# Side-chain replacements in a minibinder against a MOSC domain protein

The target is a MOSC domain-containing protein from Chloroflexota.

Target sequence: MREIGRIEFVQVQSDPLKATVDGVHIYLPTPLLHVESLKLTSDGIFGITTEGDEVIDAHHAHHPKSRHRGINGISLGFIHHYDAMRDRFGAHLVEGIAGENIIVRAFEDALPLNLGDTLYIRCQAGNLIQLDEVMVATPCNEFSRFCAGQDIQAAELKATLQFLGDGRRGYYATLNGPLCTIHPGDTLLSVD

Starting binder: MSRIVEVPVELLDPEIRKNAKKAFAYVFTINGKEYVFINYVDKKGRVRPAEANEEIKEFLEKAR

All structures and binding effects here come from computation, not from experiment.

## The binder's sheet

Q: Round 1 tries Tyr26→Phe in the binder's second strand, where the tyrosine rests against target Phe146. What does removing the hydroxyl do?

A: Predicted binding is about the same, and the starting design remains the current lead. Phe26 lies against target Leu28 instead, suggesting that the ring alone suits this nonpolar patch.

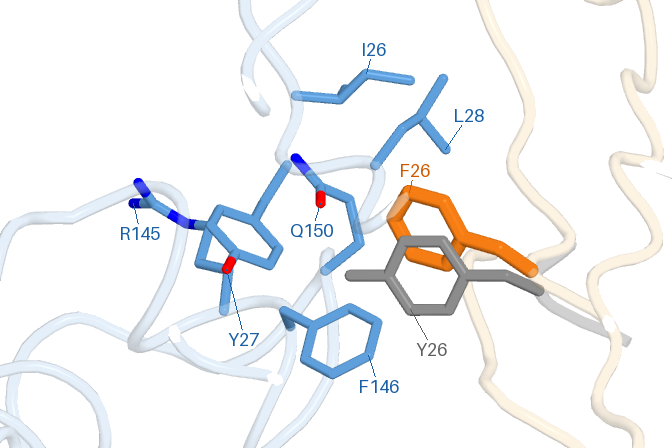
Tyr26→Phe, with the old side chain gray, the new one orange, and target residues including Leu28 and Phe146 blue. Each close-up shows one of several predicted models, with close polar atoms joined by dashes; some don't hold up in repeat predictions, and the text doesn't count them.

Q: Round 2 makes Ile4→Thr + Pro49→Lys. Ile4, in strand one, contacts target His92; Pro49, in strand four, meets target Thr30. What happens?

A: Computed binding goes up, and both replacements are kept. Thr4 still contacts target His92, Lys49 only grazes target Thr30, and binder Ser2 gains a hydrogen bond to target Gln150's backbone. Neither replacement can be credited alone.

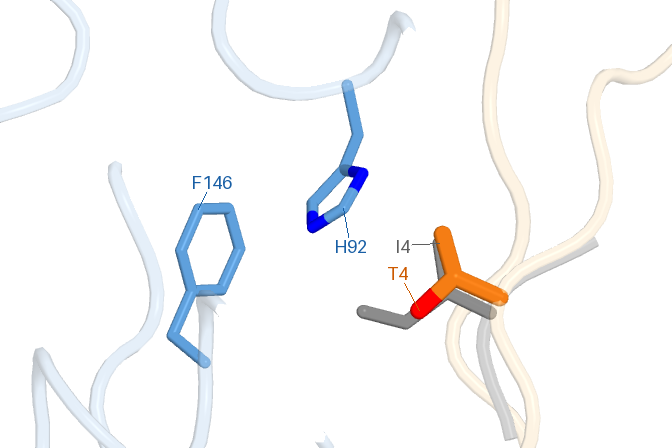
Ile4→Thr beside target His92 and Phe146.

Q: Round 3 changes strand three with Phe37→Tyr + Asn39→Phe. Phe37 touches target Val21, Ile26 and Leu28, while Asn39 hardly reaches target Pro29 and Thr30. How does the pair fare?

A: Predicted binding is far stronger, making this the current lead. Tyr37 keeps target Leu28, and Phe39 settles against target Pro29 and Phe146. The new ring plausibly covers nonpolar surface that asparagine left open, though the two changes are not separated here.

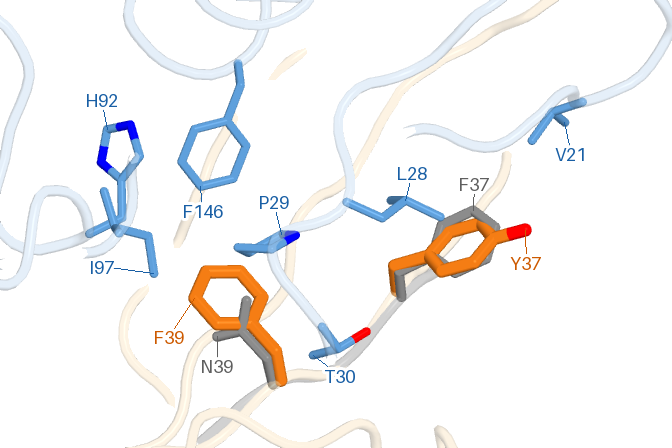
Phe37→Tyr + Asn39→Phe among target Leu28, Pro29, Thr30 and Phe146.

## The N-terminus and fourth strand

Q: Round 4 tries Met1→Tyr + Lys49→His. The terminal methionine brushes target Asp151, as the lysine does target Thr30. What do rings do here?

A: The variant is predicted to bind worse and is dropped. Tyr1 hydrogen-bonds through its backbone to target Asp151, His49 makes no lasting contact, and binder Ile30 shifts from target Gln150 to Val21. These contacts do not clearly explain the loss.

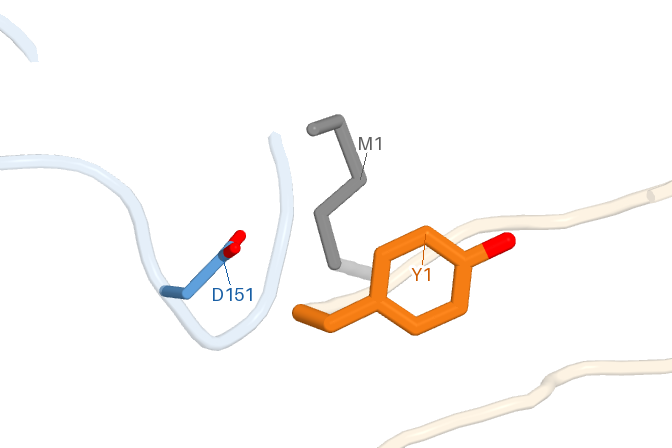
Met1→Tyr beside target Asp151.

Q: Round 5 is Val47→Ile. This strand-four valine touches target Pro29, Leu32 and Ile97, and pairs backbone to backbone with that leucine. Does an extra carbon matter?

A: It is predicted to be tolerated, but is not adopted. Ile47 contacts target Val94 and Ile97, apparently exchanging one nonpolar fit for another.

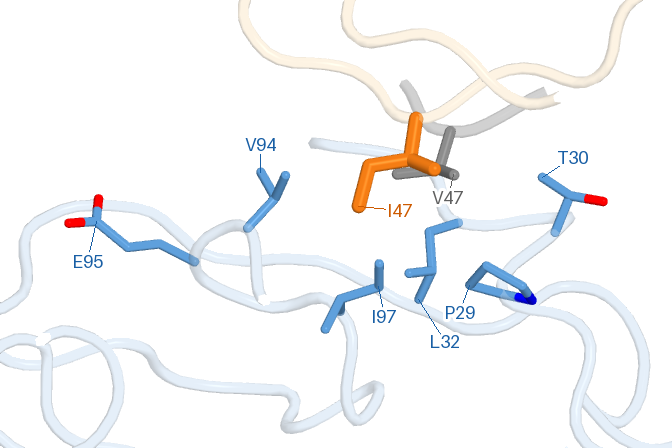
Val47→Ile near target Leu32, Val94 and Ile97.

Q: Round 6 combines Phe28→Gln + Val47→Lys. Phe28, in strand two, lies against target Ile26 and Gln150, and Val47 against target Pro29, Leu32 and Ile97. What follows when both turn polar?

A: Computed binding goes down sharply, and the pair is discarded. No reliable bound arrangement emerges, so there are no new contacts to interpret. Losing the Phe28 ring is one possible cause.

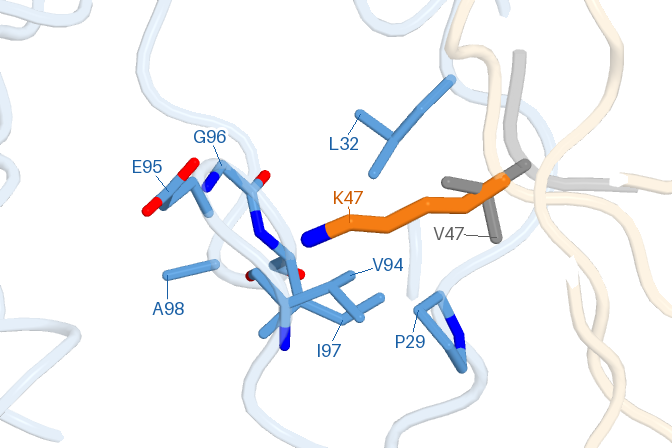
Val47→Lys, overlaid on the earlier design's pose, near target Leu32, Val94 and Ile97.

## The aromatic face

Q: Round 7 makes Thr4→Val + Phe24→Leu. Thr4 contacts target His92, and Phe24, in strand two, covers target Ala91, His92 and Val94. What is the effect?

A: The modelled interface deteriorates, so the current lead stands. Val4 retains the histidine contact, but Leu24 only skims its three partners. Leucine probably lacks the ring's reach, although Val4 may contribute too.

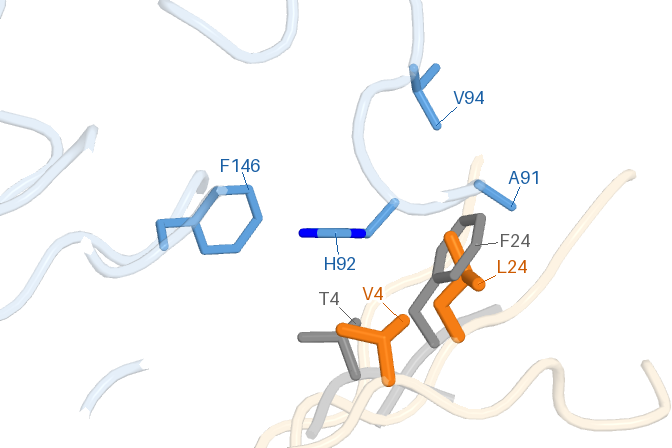
Thr4→Val + Phe24→Leu by target Ala91, His92 and Val94.

Q: Round 8 tries Tyr37→Ala, removing a ring that leans on target Leu28. How does the design respond?

A: This is predicted to be severely damaging, and Tyr37 stays. Ala37 scarcely reaches the leucine, while binder Val47 loses its backbone bond to target Leu32 and its contact with target Ile97. The ring may therefore help seat the neighbouring strand.

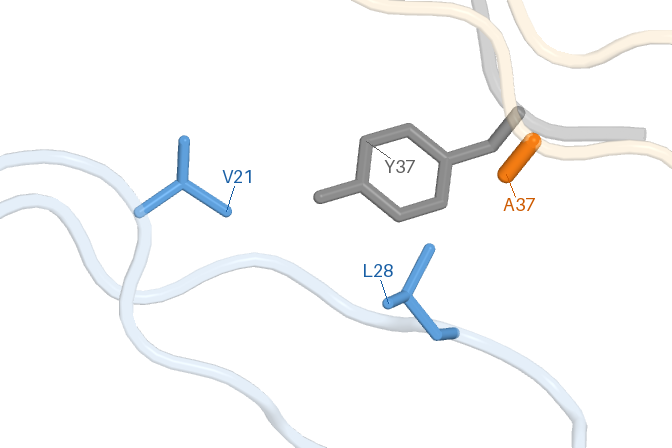
Tyr37→Ala beside target Val21 and Leu28.

## The sheet's edges and loops

Q: Round 9 is Arg46→Asn, in strand four, where arginine lies along target Leu33. What does a shorter, neutral side chain do?

A: It is predicted to be advantageous and joins the current lead. Asn46 keeps that contact and hydrogen-bonds to the backbone of target His34. Binder Phe39 also gains target Ile97, and Lys49 gains target Thr30. The short amide seems well placed to secure this edge.

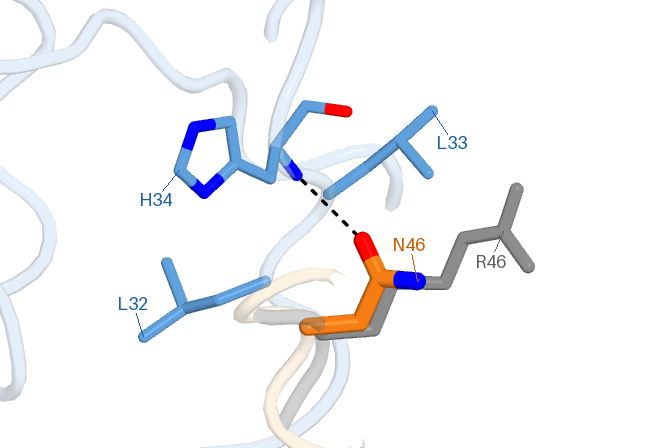
Arg46→Asn alongside target Leu32, Leu33 and His34.

Q: Round 10 pairs Ser2→Thr + Tyr26→Ile. Ser2, in the opening loop, hydrogen-bonds to target Gln150 and Asp151. Tyr26 touches target Leu28 and Phe146 and bonds to target Gln150. What results?

A: Predicted binding is weaker, and neither is kept. Thr2 touches target Gly149 and Gln150 and still bonds to Asp151, while Ile26 retains only target Phe146. Losing the ring's coverage along with both bonds to the glutamine may explain it.

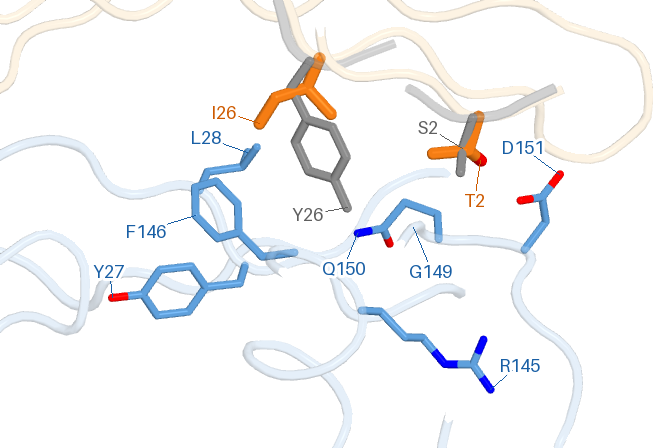
Ser2→Thr + Tyr26→Ile near target Leu28, Phe146, Gln150 and Asp151.

Q: Round 11 tries Lys49→His alone, with the lysine now resting on target Thr30. What changes?

A: Computed binding holds steady, and Lys49 stays. Histidine makes the same contact. This points to Tyr1 as the liability in round 4, although the lead has since changed.

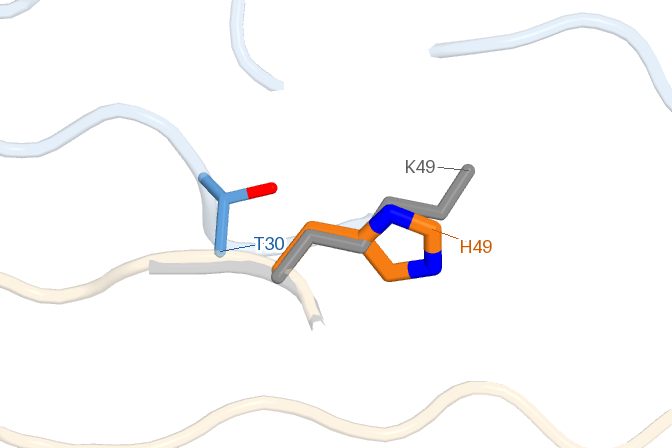
Lys49→His beside target Thr30.

Q: Round 12 makes Asn31→Gly + Val47→Ile. Loop residue Asn31 hydrogen-bonds to target Asp22, and Val47 contacts target Leu32 and Ile97. How does this compare?

A: The modelled interface is about as good, and the current lead is retained. Ile47 preserves valine's contacts, while Gly31 loses the hydrogen bond, which appears dispensable.

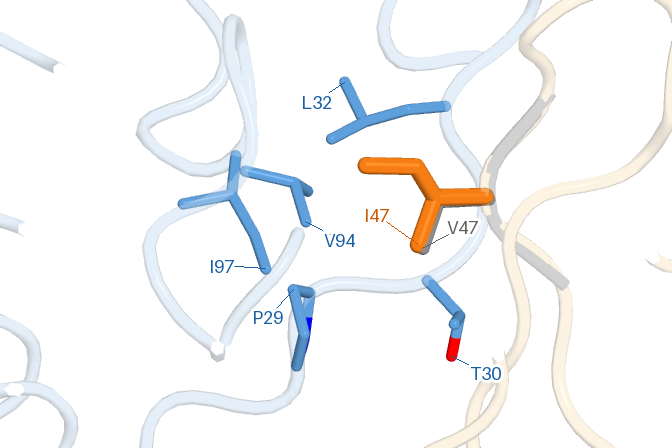
Val47→Ile among target Pro29, Leu32 and Ile97.

## The central strands and their neighbours

Q: Round 13 is Tyr37→Phe. The tyrosine now spans target Leu28, Pro29 and Thr30, hydrogen-bonding to the last. Does its hydroxyl matter?

A: Removing it is predicted to be tolerated, though Tyr37 is retained. Phe37 covers the same residues, so the ring seems to be what counts. By inference, Phe39 supplies most of round 3's gain.

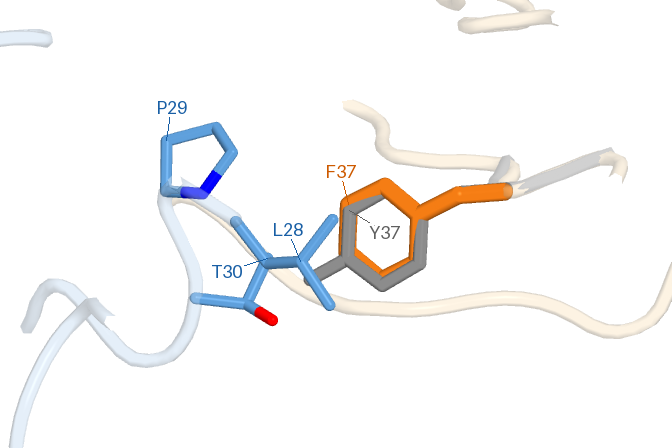
Tyr37→Phe against target Leu28, Pro29 and Thr30.

Q: Round 14 repeats Tyr26→Phe, now that the tyrosine touches target Leu28 and Phe146 and bonds to target Gln150. What happens in this setting?

A: Predicted binding is essentially unchanged, and Tyr26 stays. Phe26 touches all three without the hydrogen bond, again suggesting that shape matters more than the hydroxyl.

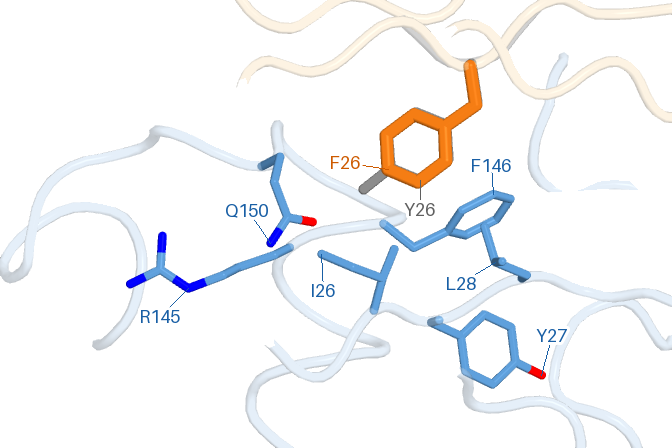
Tyr26→Phe among target Leu28, Phe146 and Gln150.

Q: Round 15 tries Ile30→Asn + Val47→Gln. Ile30, in strand two, meets target Val24, and Val47 meets target Leu32 and Ile97. How do amides fare?

A: The variant is predicted to bind worse and is set aside. Gln47 keeps valine's contacts, but Asn30 trades target Val24 for a bond to target Asp22's backbone, and binder Tyr37 shifts from target Thr30 toward Ile26. The new bond may not repay the lost packing.

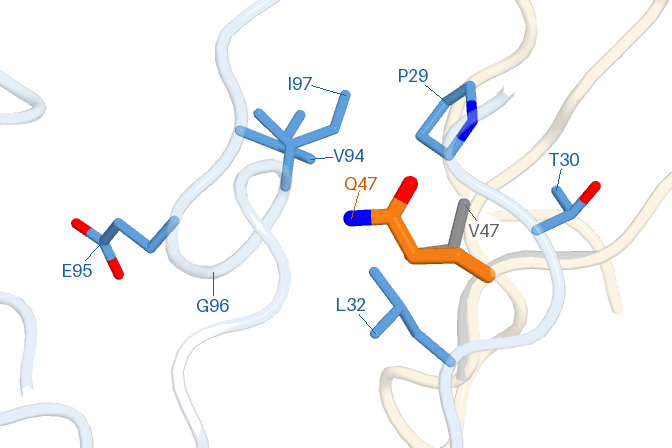
Val47→Gln near target Leu32, Glu95 and Ile97.

Q: Round 16 makes Tyr35→Lys + Val47→Lys. Tyr35, in strand three, rests on target Val21, and Val47 on target Leu32 and Ile97. What do two positive charges do?

A: Computed binding stays level, so neither is adopted. Lys35 keeps target Val21 and forms a salt bridge with target Asp22. Lys47 stays paired with target Leu32 and trades target Ile97 for a bond to Glu95's backbone. These gains may offset lost contacts, including those with target Thr30. Since Lys47 can be accommodated, Phe28→Gln becomes the likelier cause of round 6's decline.

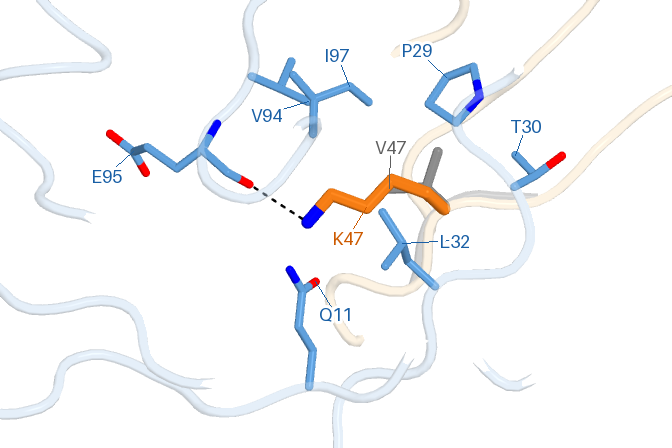
Val47→Lys beside target Leu32, Glu95 and Ile97.

## The whole interface

The best design comes from round 9 and is predicted to bind far better than the start. It carries Ile4→Thr + Phe37→Tyr + Asn39→Phe + Arg46→Asn + Pro49→Lys.

Final binder: MSRTVEVPVELLDPEIRKNAKKAFAYVFTINGKEYVYIFYVDKKGNVRKAEANEEIKEFLEKAR

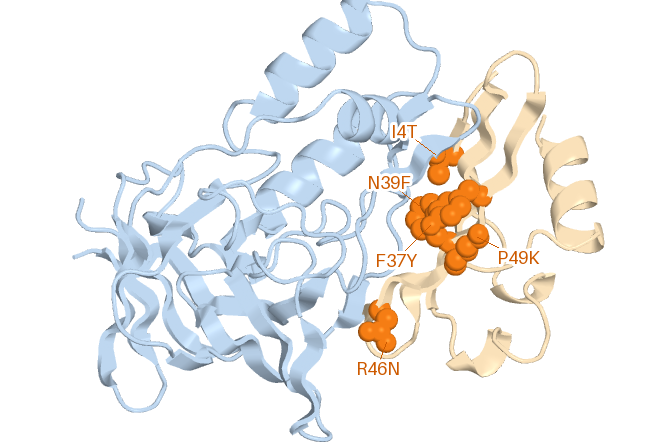
The final complex, with the target pale blue, the binder pale orange, and side chains that differ from the start as orange spheres.

The predictions favor a sheet bearing aromatic rings at binder positions 24, 26, 28, 37 and 39, covering target Ile26, Leu28, Pro29, His92 and Phe146. The evidence is most direct at 37; the other rings are added or removed only in paired replacements. Either Phe or Tyr serves at 26 and 37.

At the edges, they favor binder Asn46 bonding to target His34's backbone, with position 47 paired to target Leu32 and Ser2 bonded to target Gln150 and Asp151. Binder positions 31, 35, 47 and 49 accept some variety. The clearest thing to avoid is a tiny side chain at 37. More tentatively, avoid aliphatic residues at 24 and 26, polar ones at 28 and 30, and tyrosine at position 1.